The starting design was a 63-residue minibinder that set the face of its β-strands against a Lon N-terminal domain-containing protein from Colwelliaceae.

Target sequence: MNIPVFPLPIYLLPGGITRLRIFEQRYLNMVKNARNTDGFVISLYRADKSEYVGRWGSWVEIIDFQLGQDNVLVIDVKCNELVLIDDFQRNDENLLLARKQSMQHWPETKHTDETRIFSEQLKRFFSANSDLNELYKQEFVDQPNWVCARWLELFPISIEDKNHFAEAQSVDDAIEFLTAVIIDEKRIEKYL

Starting binder: MIKQHASLIYIEDGKRYLQEQTLTFDGDDISLLTKIYRLNDKNEKTLVEISYLGPDESYTIHF

Modelled complex:
């Protein structure tokens, strides 16, 4: 019931992958003591507020380990689900723990003409960015929800919009936003 | 000594691979063993690479 929470300024939606450098002992111990099926939750926080944002988080699985030249542990983590988190407490190592509950995200959707354009542009962006190619060793460009989520993670959107697009009924709003940004450049100004 | 595991299936040049990793904690020492398998259409695996990164040495073996 209690799961480790890692507050980070990282926005990660289902299917998203991010790379974390693990240098603090409490997070090294989190990895050391983790069961692979339980994972941990990344909680998006606002660095300018010096506090975490704790209503929802990205429940992640470790999919890749690396050791750097300085013997620093690097992990790749994939968000499988979003979860609601509450009932925060800290253990003896000052590791944040929370209770998690299942959270629905976007229902499965079919491609439209707009989301096919998003897919084609995303493939080009990934091809031009070797770090993303290395991180996403399998791309799901035939899934509109996966494509939209990847774009939302890339754009510098407000915390209010990030929270909105984590809600289950926001996929149409996400498509509308991405249409304005990716297809109709004249409308991008009202979102930035 | 404590071990943690990760696995990942990926596609490279139209071929499917399974990467299996074991991260080992032994006191202050951390080491990483990585095995890469080629997968056929029946998900049967064939080992194609072993790599090891440790405190004092590292190596890679290709098959």
């Amino acid at each position: 019931m209690n799961i480790p929470v890692f507050p980070l300024p990282i926005y990660l939606l289902p299917g998203g992958i991010t790379r974390l450098r693990i240098f603090e002992q409490r997070y090294l111990n989190m990895v050391k003591n983790a069961r692979n099926t339980d994972g941990f939750v990344i909680s998006l926080y606002r660095a300018d507020k010096s506090e975490y944002v704790g209503r929802w988080g990205s429940w992640v699985e470790i999919i890749d380990f690396q050791l750097g030249q300085d013997n620093v542990l690097v992990i790749d983590v994939k968000c499988n689900e979003l979860v609601l988190i509450d009932d925060f407490q800290r253990n003896d190592e000052n590791l944040l723990l929370a209770r998690k509950q299942s959270m629905q995200h976007w229902p499965e959707t079919k491609h439209t003409d707009e989301t096919r354009i998003f897919s084609e542009q995303l493939k080009r962006f990934f091809s031009a960015n070797s770090d993303l190619n290395e991180l996403y060793k399998q791309e799901f460009v035939d899934q509109p929800n996966w494509v939209c989520a990847r774009w939302l993670e890339l754009f510098p959107i407000s915390i209010e919009d990030k929270n909105h697009f984590a809600e289950a009924q926001s996929v149409d709003d996400a498509i509308e936003f991405l249409t304005a940004v990716i297809i109709d450049e004249k409308r991008i100004e009202k979102y930035l | 000594m404590i071990k943690q595991h990760a696995s990942l299936i990926y596609i490279e040049d139209g071929k499917r691979y399974l990467q299996e990793q074991t991260l080992t904690f032994d006191g202050d020492d951390i080491s990483l063993l990585t095995k890469i398998y080629r997968l056929n259409d029946k998900n049967e695996k064939t080992l194609v690479e072993i790599s090891y990164l440790g405190p004092d040495e590292s190596y890679t073996i290709h098959f």

At the center of the interface, binder Ala6, Leu23 and Leu32 gathered around target Phe65, while binder Ile30 and Leu53 rested on target Leu67. Binder Gln19 and Gln21 hydrogen-bonded to Asp64 on the same target strand. To one side, binder Ile2, Gln4 and Phe25 met Lys32 on a target helix, and elsewhere binder Leu8 and Tyr10 reached Lys137 in a target loop.

All structures and binding effects here were computed, so they are plausible estimates rather than measurements. Each step mutated the best design so far, called the template.

## Step 1: Positions 6 and 19

Alanine 6 was changed to valine and glutamine 19 to arginine. The alanine, on strand 1, had touched target Ile63 and Phe65, and the glutamine, on strand 2, had hydrogen-bonded to target Asp64. The variant gained predicted affinity and became the template.

Val6 additionally reached target Ile62, and Arg19 formed a salt bridge with Asp64, despite lying near the target's positive Lys137. Fuller packing, charge pairing or both may have helped.

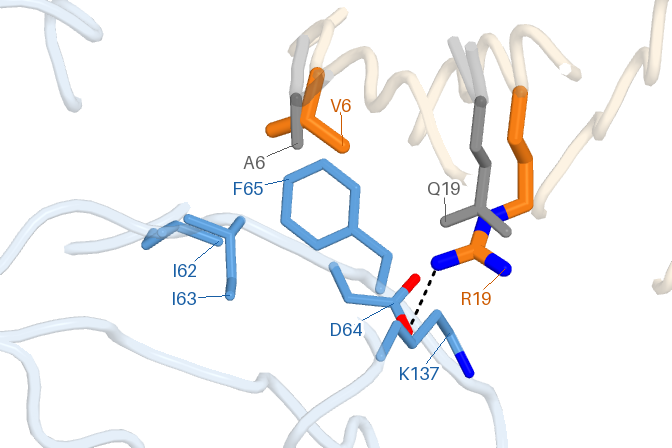
Alanine 6 to valine and glutamine 19 to arginine, with old side chains gray, new ones orange, and target Ile62 through Phe65 and Lys137 blue. Each close-up shows one of several predicted models, with close polar atoms joined by dashes; the text counts only contacts that most of the models share.

## Step 2: Positions 19 and 31

Arginine 19, the partner of target Asp64, was changed to histidine, and serine 31, which grazed target Leu67 from strand 3, to isoleucine. Together they greatly weakened predicted binding and were dropped.

The binder could not be placed reliably. Histidine, shorter and mostly uncharged, would probably lose the salt bridge, but the isoleucine may also have contributed.

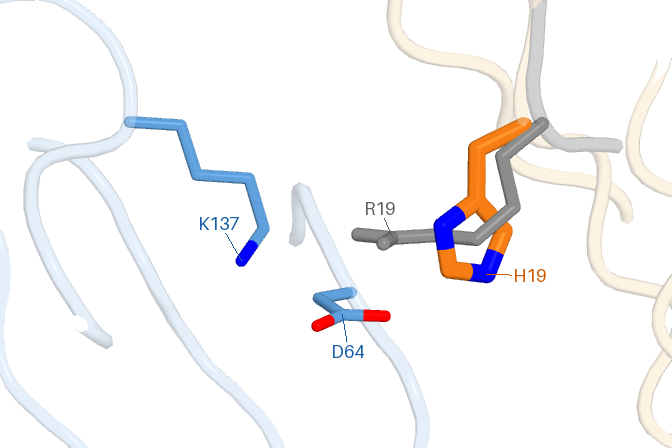
Arginine 19 to histidine, overlaid on the template's pose, with target Asp64 and Lys137.

## Step 3: Positions 19 and 23

Arginine 19 was returned to glutamine, and leucine 23 was changed to valine. The arginine had paired with target Asp64, while the leucine, also on strand 2, lay against target Phe65 and Leu73. The prediction marked the pair as strongly affinity-reducing, and the template stood.

No trustworthy pose emerged. Removing a charge pair while shortening a central hydrophobic side chain plausibly loosened two anchors at once.

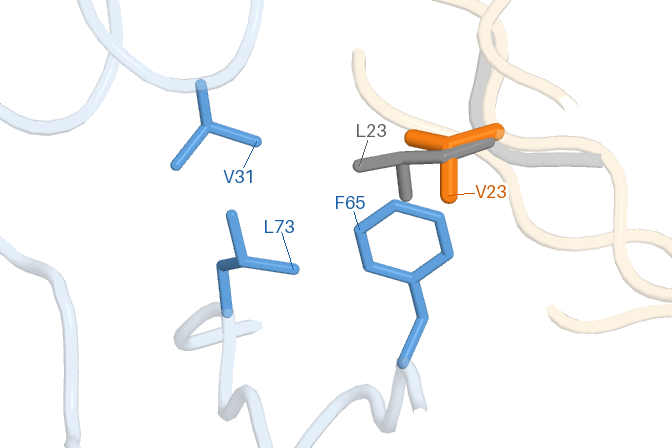
Leucine 23 to valine, overlaid on the template's pose, with target Val31, Phe65 and Leu73.

## Step 4: Position 25

Phenylalanine 25, on strand 2 against Val31 and Lys32 of the target helix, was changed to histidine. With this mutation, the binder was predicted to hold far more loosely, so phenylalanine stayed.

The variant's placement was uncertain. A smaller, more polar ring probably suited the valine and the lysine's hydrocarbon stem poorly.

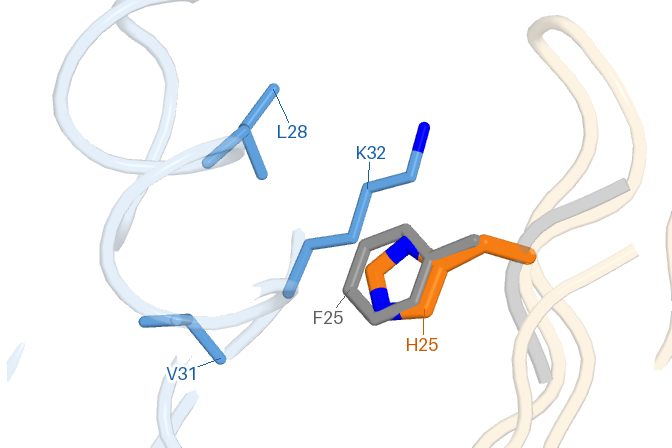
Phenylalanine 25 to histidine, with target Leu28, Val31 and Lys32.

## Step 5: Position 30

Isoleucine 30, on strand 3 and only brushing target Leu28 and Leu67 in this template, was changed to phenylalanine. Following the mutation, modelled binding was reduced, and the template was kept.

The ring lay against target Leu67 and Leu73, so the contacts did not explain the loss. Touching more of the target did not guarantee a better design.

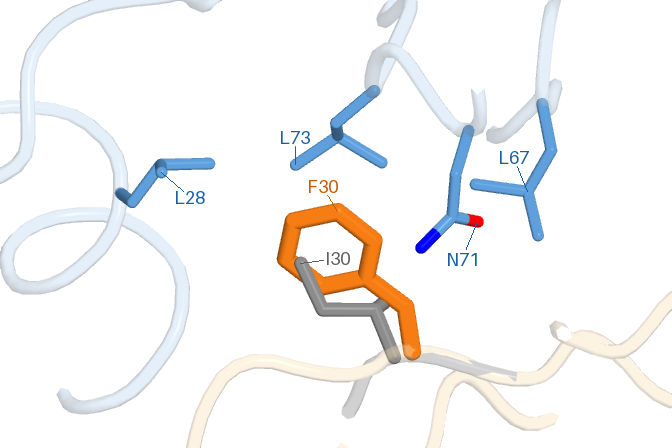
Isoleucine 30 to phenylalanine, with target Leu28, Leu67, Asn71 and Leu73.

## Step 6: Positions 21 and 25

On strand 2, glutamine 21 was changed to lysine and phenylalanine 25 to tryptophan. The glutamine had hydrogen-bonded to target Asp64 and the Phe65 backbone, and the phenylalanine had touched target Val31 and Lys32. The pair appeared beneficial to predicted binding and was carried forward.

Lys21 kept the backbone bond and formed a salt bridge with Asp64, while Trp25 extended its reach to target Leu28 and Leu73. Either gain or both may have outweighed the contacts lost along strand 1, including binder Gln4's bond to the target Lys32 backbone.

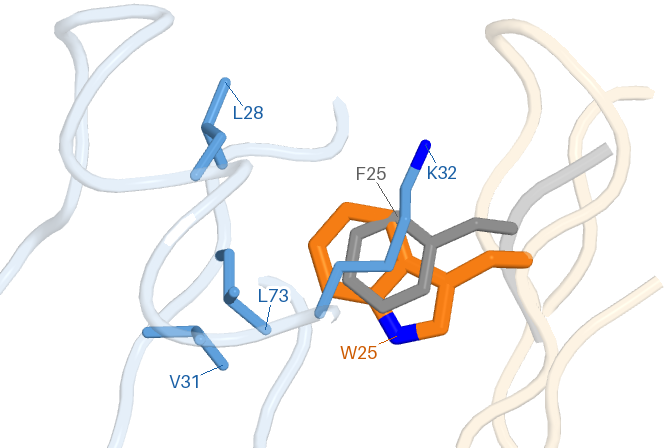
Phenylalanine 25 to tryptophan, with target Leu28, Val31, Lys32 and Leu73.

## Step 7: Position 54

Glycine 54, a loop residue in glancing contact with target Asn71, was changed to proline. The proline variant lost predicted affinity and was set aside.

The contact remained marginal and offered no explanation. Proline may have restricted a backbone that needed glycine's freedom.

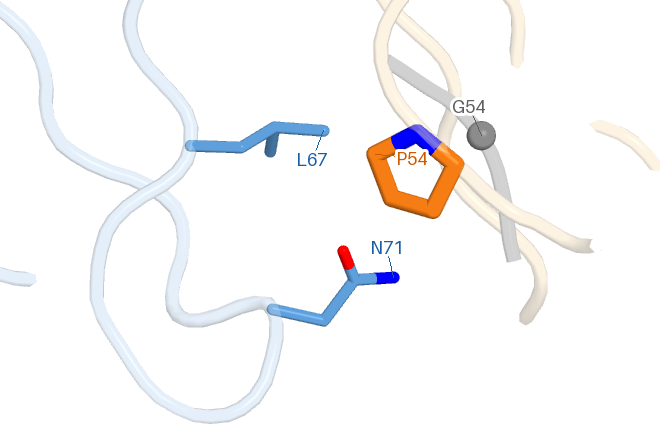
Glycine 54 to proline, with target Leu67 and Asn71.

## Step 8: Position 53

Leucine 53, which rested on target Leu67 from strand 4, was changed to isoleucine. This strengthened computed binding and gave a new template.

Ile53 touched the same residue, and binder Gln4 lost its bond to the target Ala34 backbone, so the contacts did not account for the gain. Isoleucine's β-branched side chain favors strands and may have steadied this one.

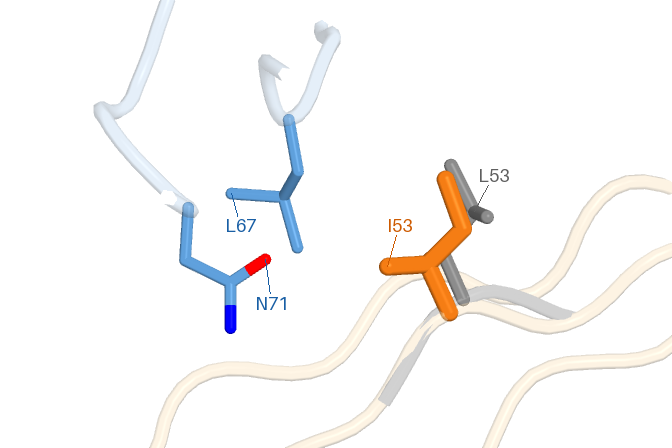
Leucine 53 to isoleucine, with target Leu67 and Asn71.

## Step 9: Position 30

Isoleucine 30, now seated against target Leu67, was changed to tyrosine. The mutation was predicted to be roughly affinity-neutral and was not adopted.

Like phenylalanine, Tyr30 touched target Leu67 and Leu73, but it also hydrogen-bonded to the target backbone at Asn71 and Leu73. Those bonds perhaps offset a cost of fitting a ring here, although the two rings were tried on different templates.

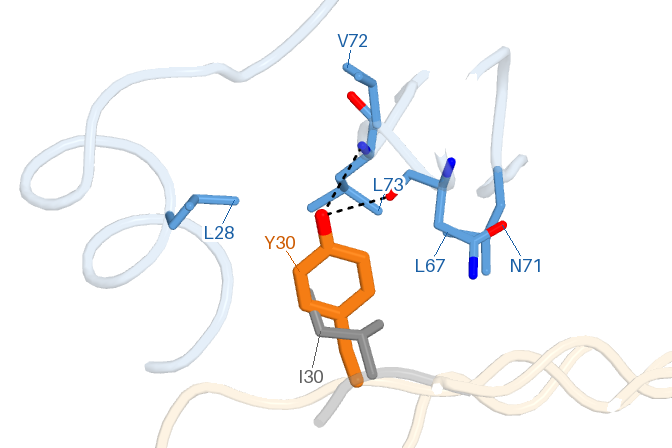
Isoleucine 30 to tyrosine, with target Leu67, Asn71 and Leu73.

## Step 10: Position 32

Leucine 32, which spanned target Phe65, Gln66 and Leu67 from strand 3, was changed to valine. After this mutation, predicted binding was reduced, so leucine remained.

Val32 kept the first two contacts but lost Leu67, suggesting that it was too short to cover this stretch.

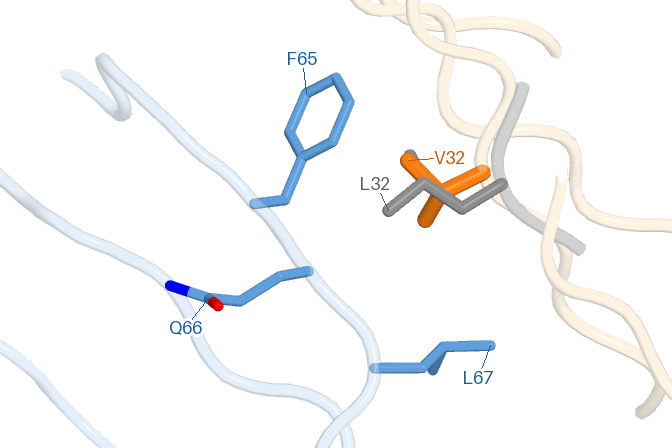
Leucine 32 to valine, with target Phe65, Gln66 and Leu67.

## Step 11: Positions 6 and 30

Valine 6, against target Ile63 and Phe65, was changed to threonine, and isoleucine 30, against target Leu67, to alanine. The combination appeared highly detrimental to modelled binding and was discarded.

Both positions kept their partners, but binder Trp25 lost touch with target Leu28. A hydroxyl in a hydrophobic patch, the space left by alanine, or both could have been responsible.

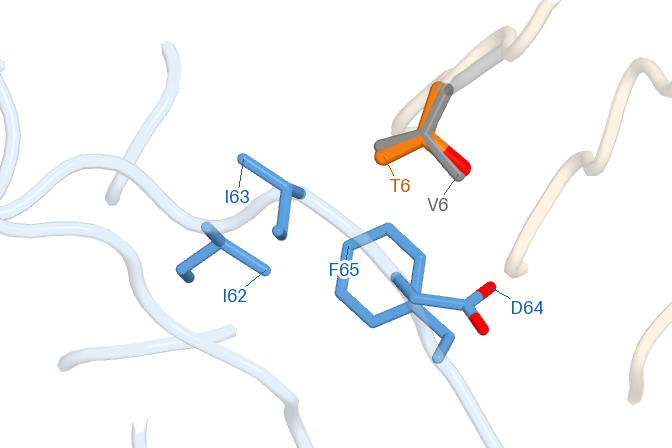
Valine 6 to threonine, with target Ile62 through Phe65.

## Step 12: Position 21

Lysine 21, which held target Asp64 by a salt bridge and the Phe65 backbone by a hydrogen bond, was changed to asparagine. This variant lost computed affinity, and lysine was retained.

Asn21 hydrogen-bonded to Asp64 and touched Phe65, while binder Arg19 took over the backbone bond. A short, neutral side chain apparently could not replace the charge pair.

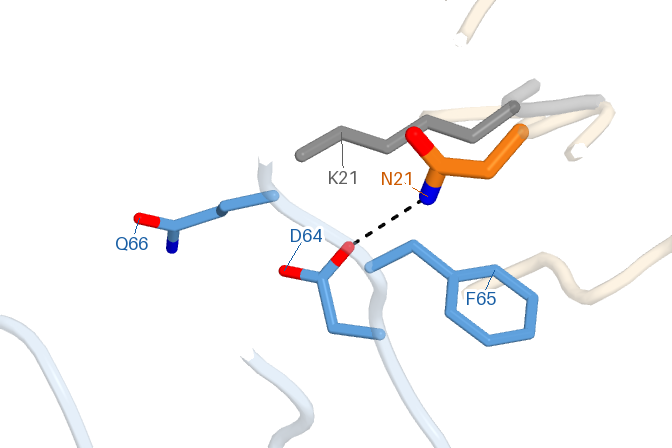
Lysine 21 to asparagine, with target Asp64, Phe65 and Gln66.

## Step 13: Positions 27 and 32

Glycine 27, in a loop skimming target Lys32, was changed to glutamine, and the binder's leucine 32, across target Phe65, Gln66 and Leu67, to isoleucine. The mutations weakened predicted binding and were not kept.

Gln27 still made little contact, and Ile32 lost Leu67 just as valine had. That hinted that β-branching suited this position poorly, though replacing the loop glycine may also have mattered.

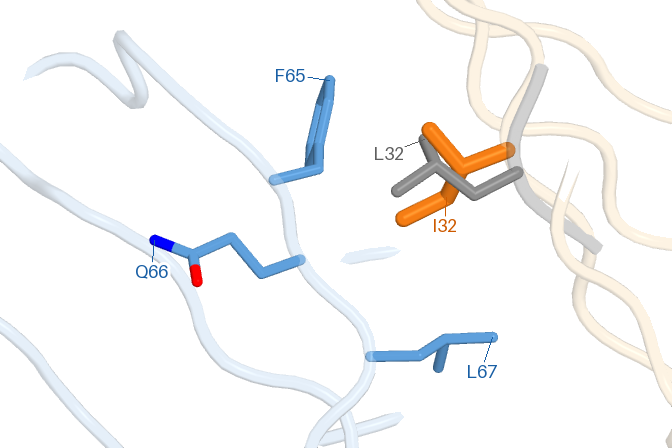
Leucine 32 to isoleucine, with target Phe65, Gln66 and Leu67.

## Step 14: Positions 19 and 25

Arginine 19 and tryptophan 25 were each changed to glutamine. The arginine had paired with target Asp64, and the tryptophan had covered target Leu28, Val31, Lys32 and Leu73. The prediction classed this as severely affinity-reducing, leaving the template in place.

Gln19 scarcely reached Asp64. Binder Gln25 bonded to the Leu28 backbone and touched Lys32, but lost Val31 and Leu73. The missing hydrophobic cover and salt bridge were both plausible causes.

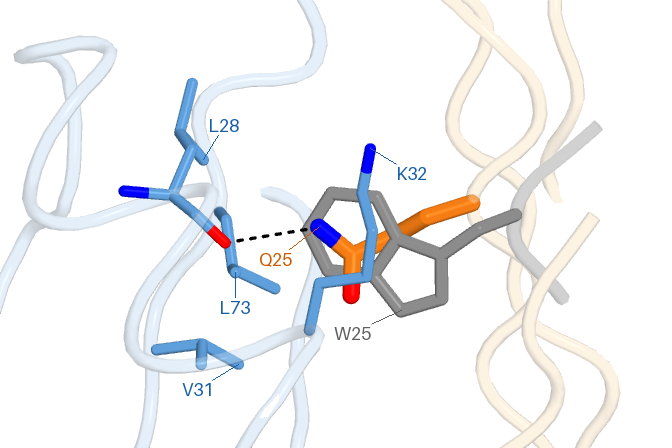
Tryptophan 25 to glutamine, with target Leu28, Val31, Lys32 and Leu73.

## Step 15: Position 4

Glutamine 4, on strand 1, was changed to methionine. In this template it had hydrogen-bonded to the target Val31 backbone and touched target Lys32 and Phe65. With methionine, the binder was expected to hold more loosely, so glutamine stayed.

Met4 lay against Val31 and Phe65 but could not donate a hydrogen bond, which probably mattered here.

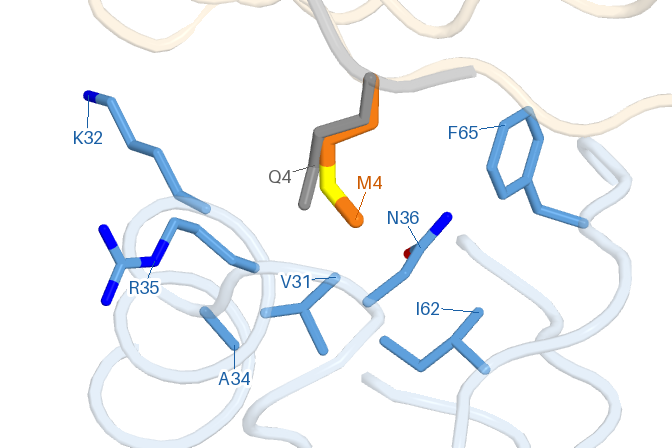
Glutamine 4 to methionine, with target Val31, Lys32, Ala34 and Phe65.

## Step 16: Positions 6 and 27

Valine 6, against target Ile63 and Phe65, was changed to phenylalanine, and glycine 27, just within reach of target Lys32, to alanine. Following these mutations, predicted binding was sharply reduced, and neither was kept.

Phe6 added a contact with target Asp64, while Ala27 remained peripheral. The ring may have crowded the aspartate, or alanine may have strained the loop; the contacts did not settle it.

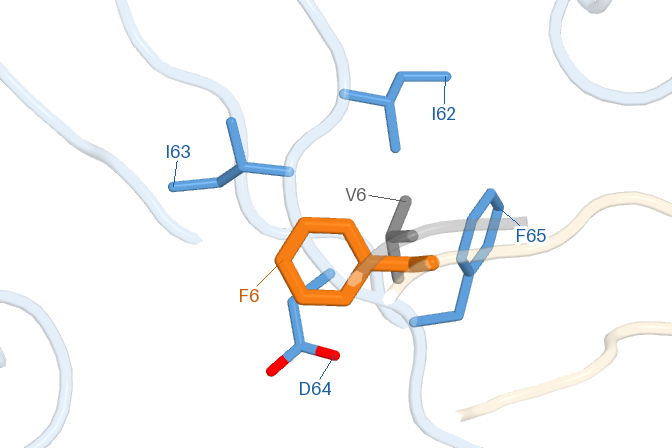
Valine 6 to phenylalanine, with target Ile62 through Phe65.

## Step 17: Position 50

Isoleucine 50, on strand 4 with no consistent target contact, was changed to glutamate. Afterward, modelled binding was enhanced, and the variant became the template.

Glu50 made no lasting contact either, so the interface gave no explanation. A charged side chain may simply have suited a position facing solvent.

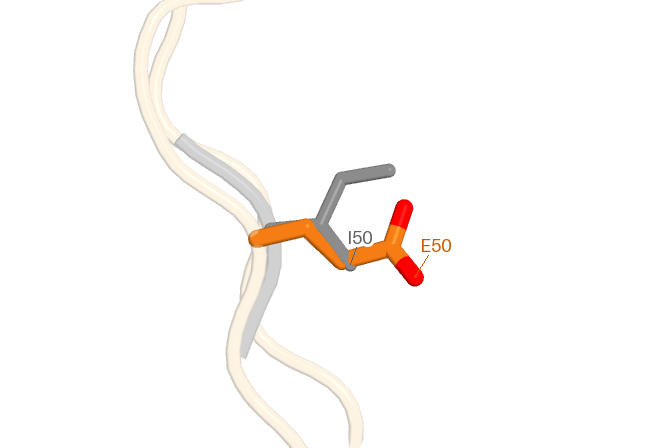
Isoleucine 50 to glutamate, with no target residue near enough to draw.

## The resulting design

The best design overall came from step 17: MIKQHVSLIYIEDGKRYLREKTLTWDGDDISLLTKIYRLNDKNEKTLVEESYIGPDESYTIHF

It carried Val6, Arg19, Lys21, Trp25, Glu50 and Ile53. Its predicted binding was far better than the starting design's, and its interface was modelled with confidence.

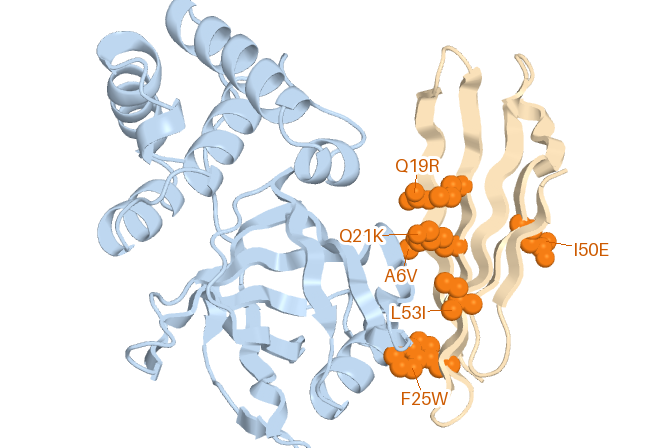
The whole final complex, with the target pale blue, the binder pale orange and side chains that differ from the start as orange spheres.

The predictions favored a closely fitted hydrophobic center over target Phe65 and Leu67: a compact valine at binder position 6, leucines at 23 and 32, and isoleucines at 30 and 53. Tyrosine was tolerated at 30, whereas phenylalanine fared worse. Position 25 did best with a large aromatic side chain joining the target helix to Leu73. Beside this center, the favored designs offered long, positive side chains at 19 and 21 to target Asp64, and a hydrogen-bond donor at 4 to the helix backbone. The gains at 6, 19, 21 and 25 came in pairs, so their individual shares remained uncertain.

The predictions argued against smaller polar residues at binder position 25, β-branching at 32, a short neutral residue at 21, methionine at 4 and proline at 54. Less directly, paired mutations warned against removing the charge at 19, shortening Leu23, replacing Gly27, or making position 6 polar or bulky.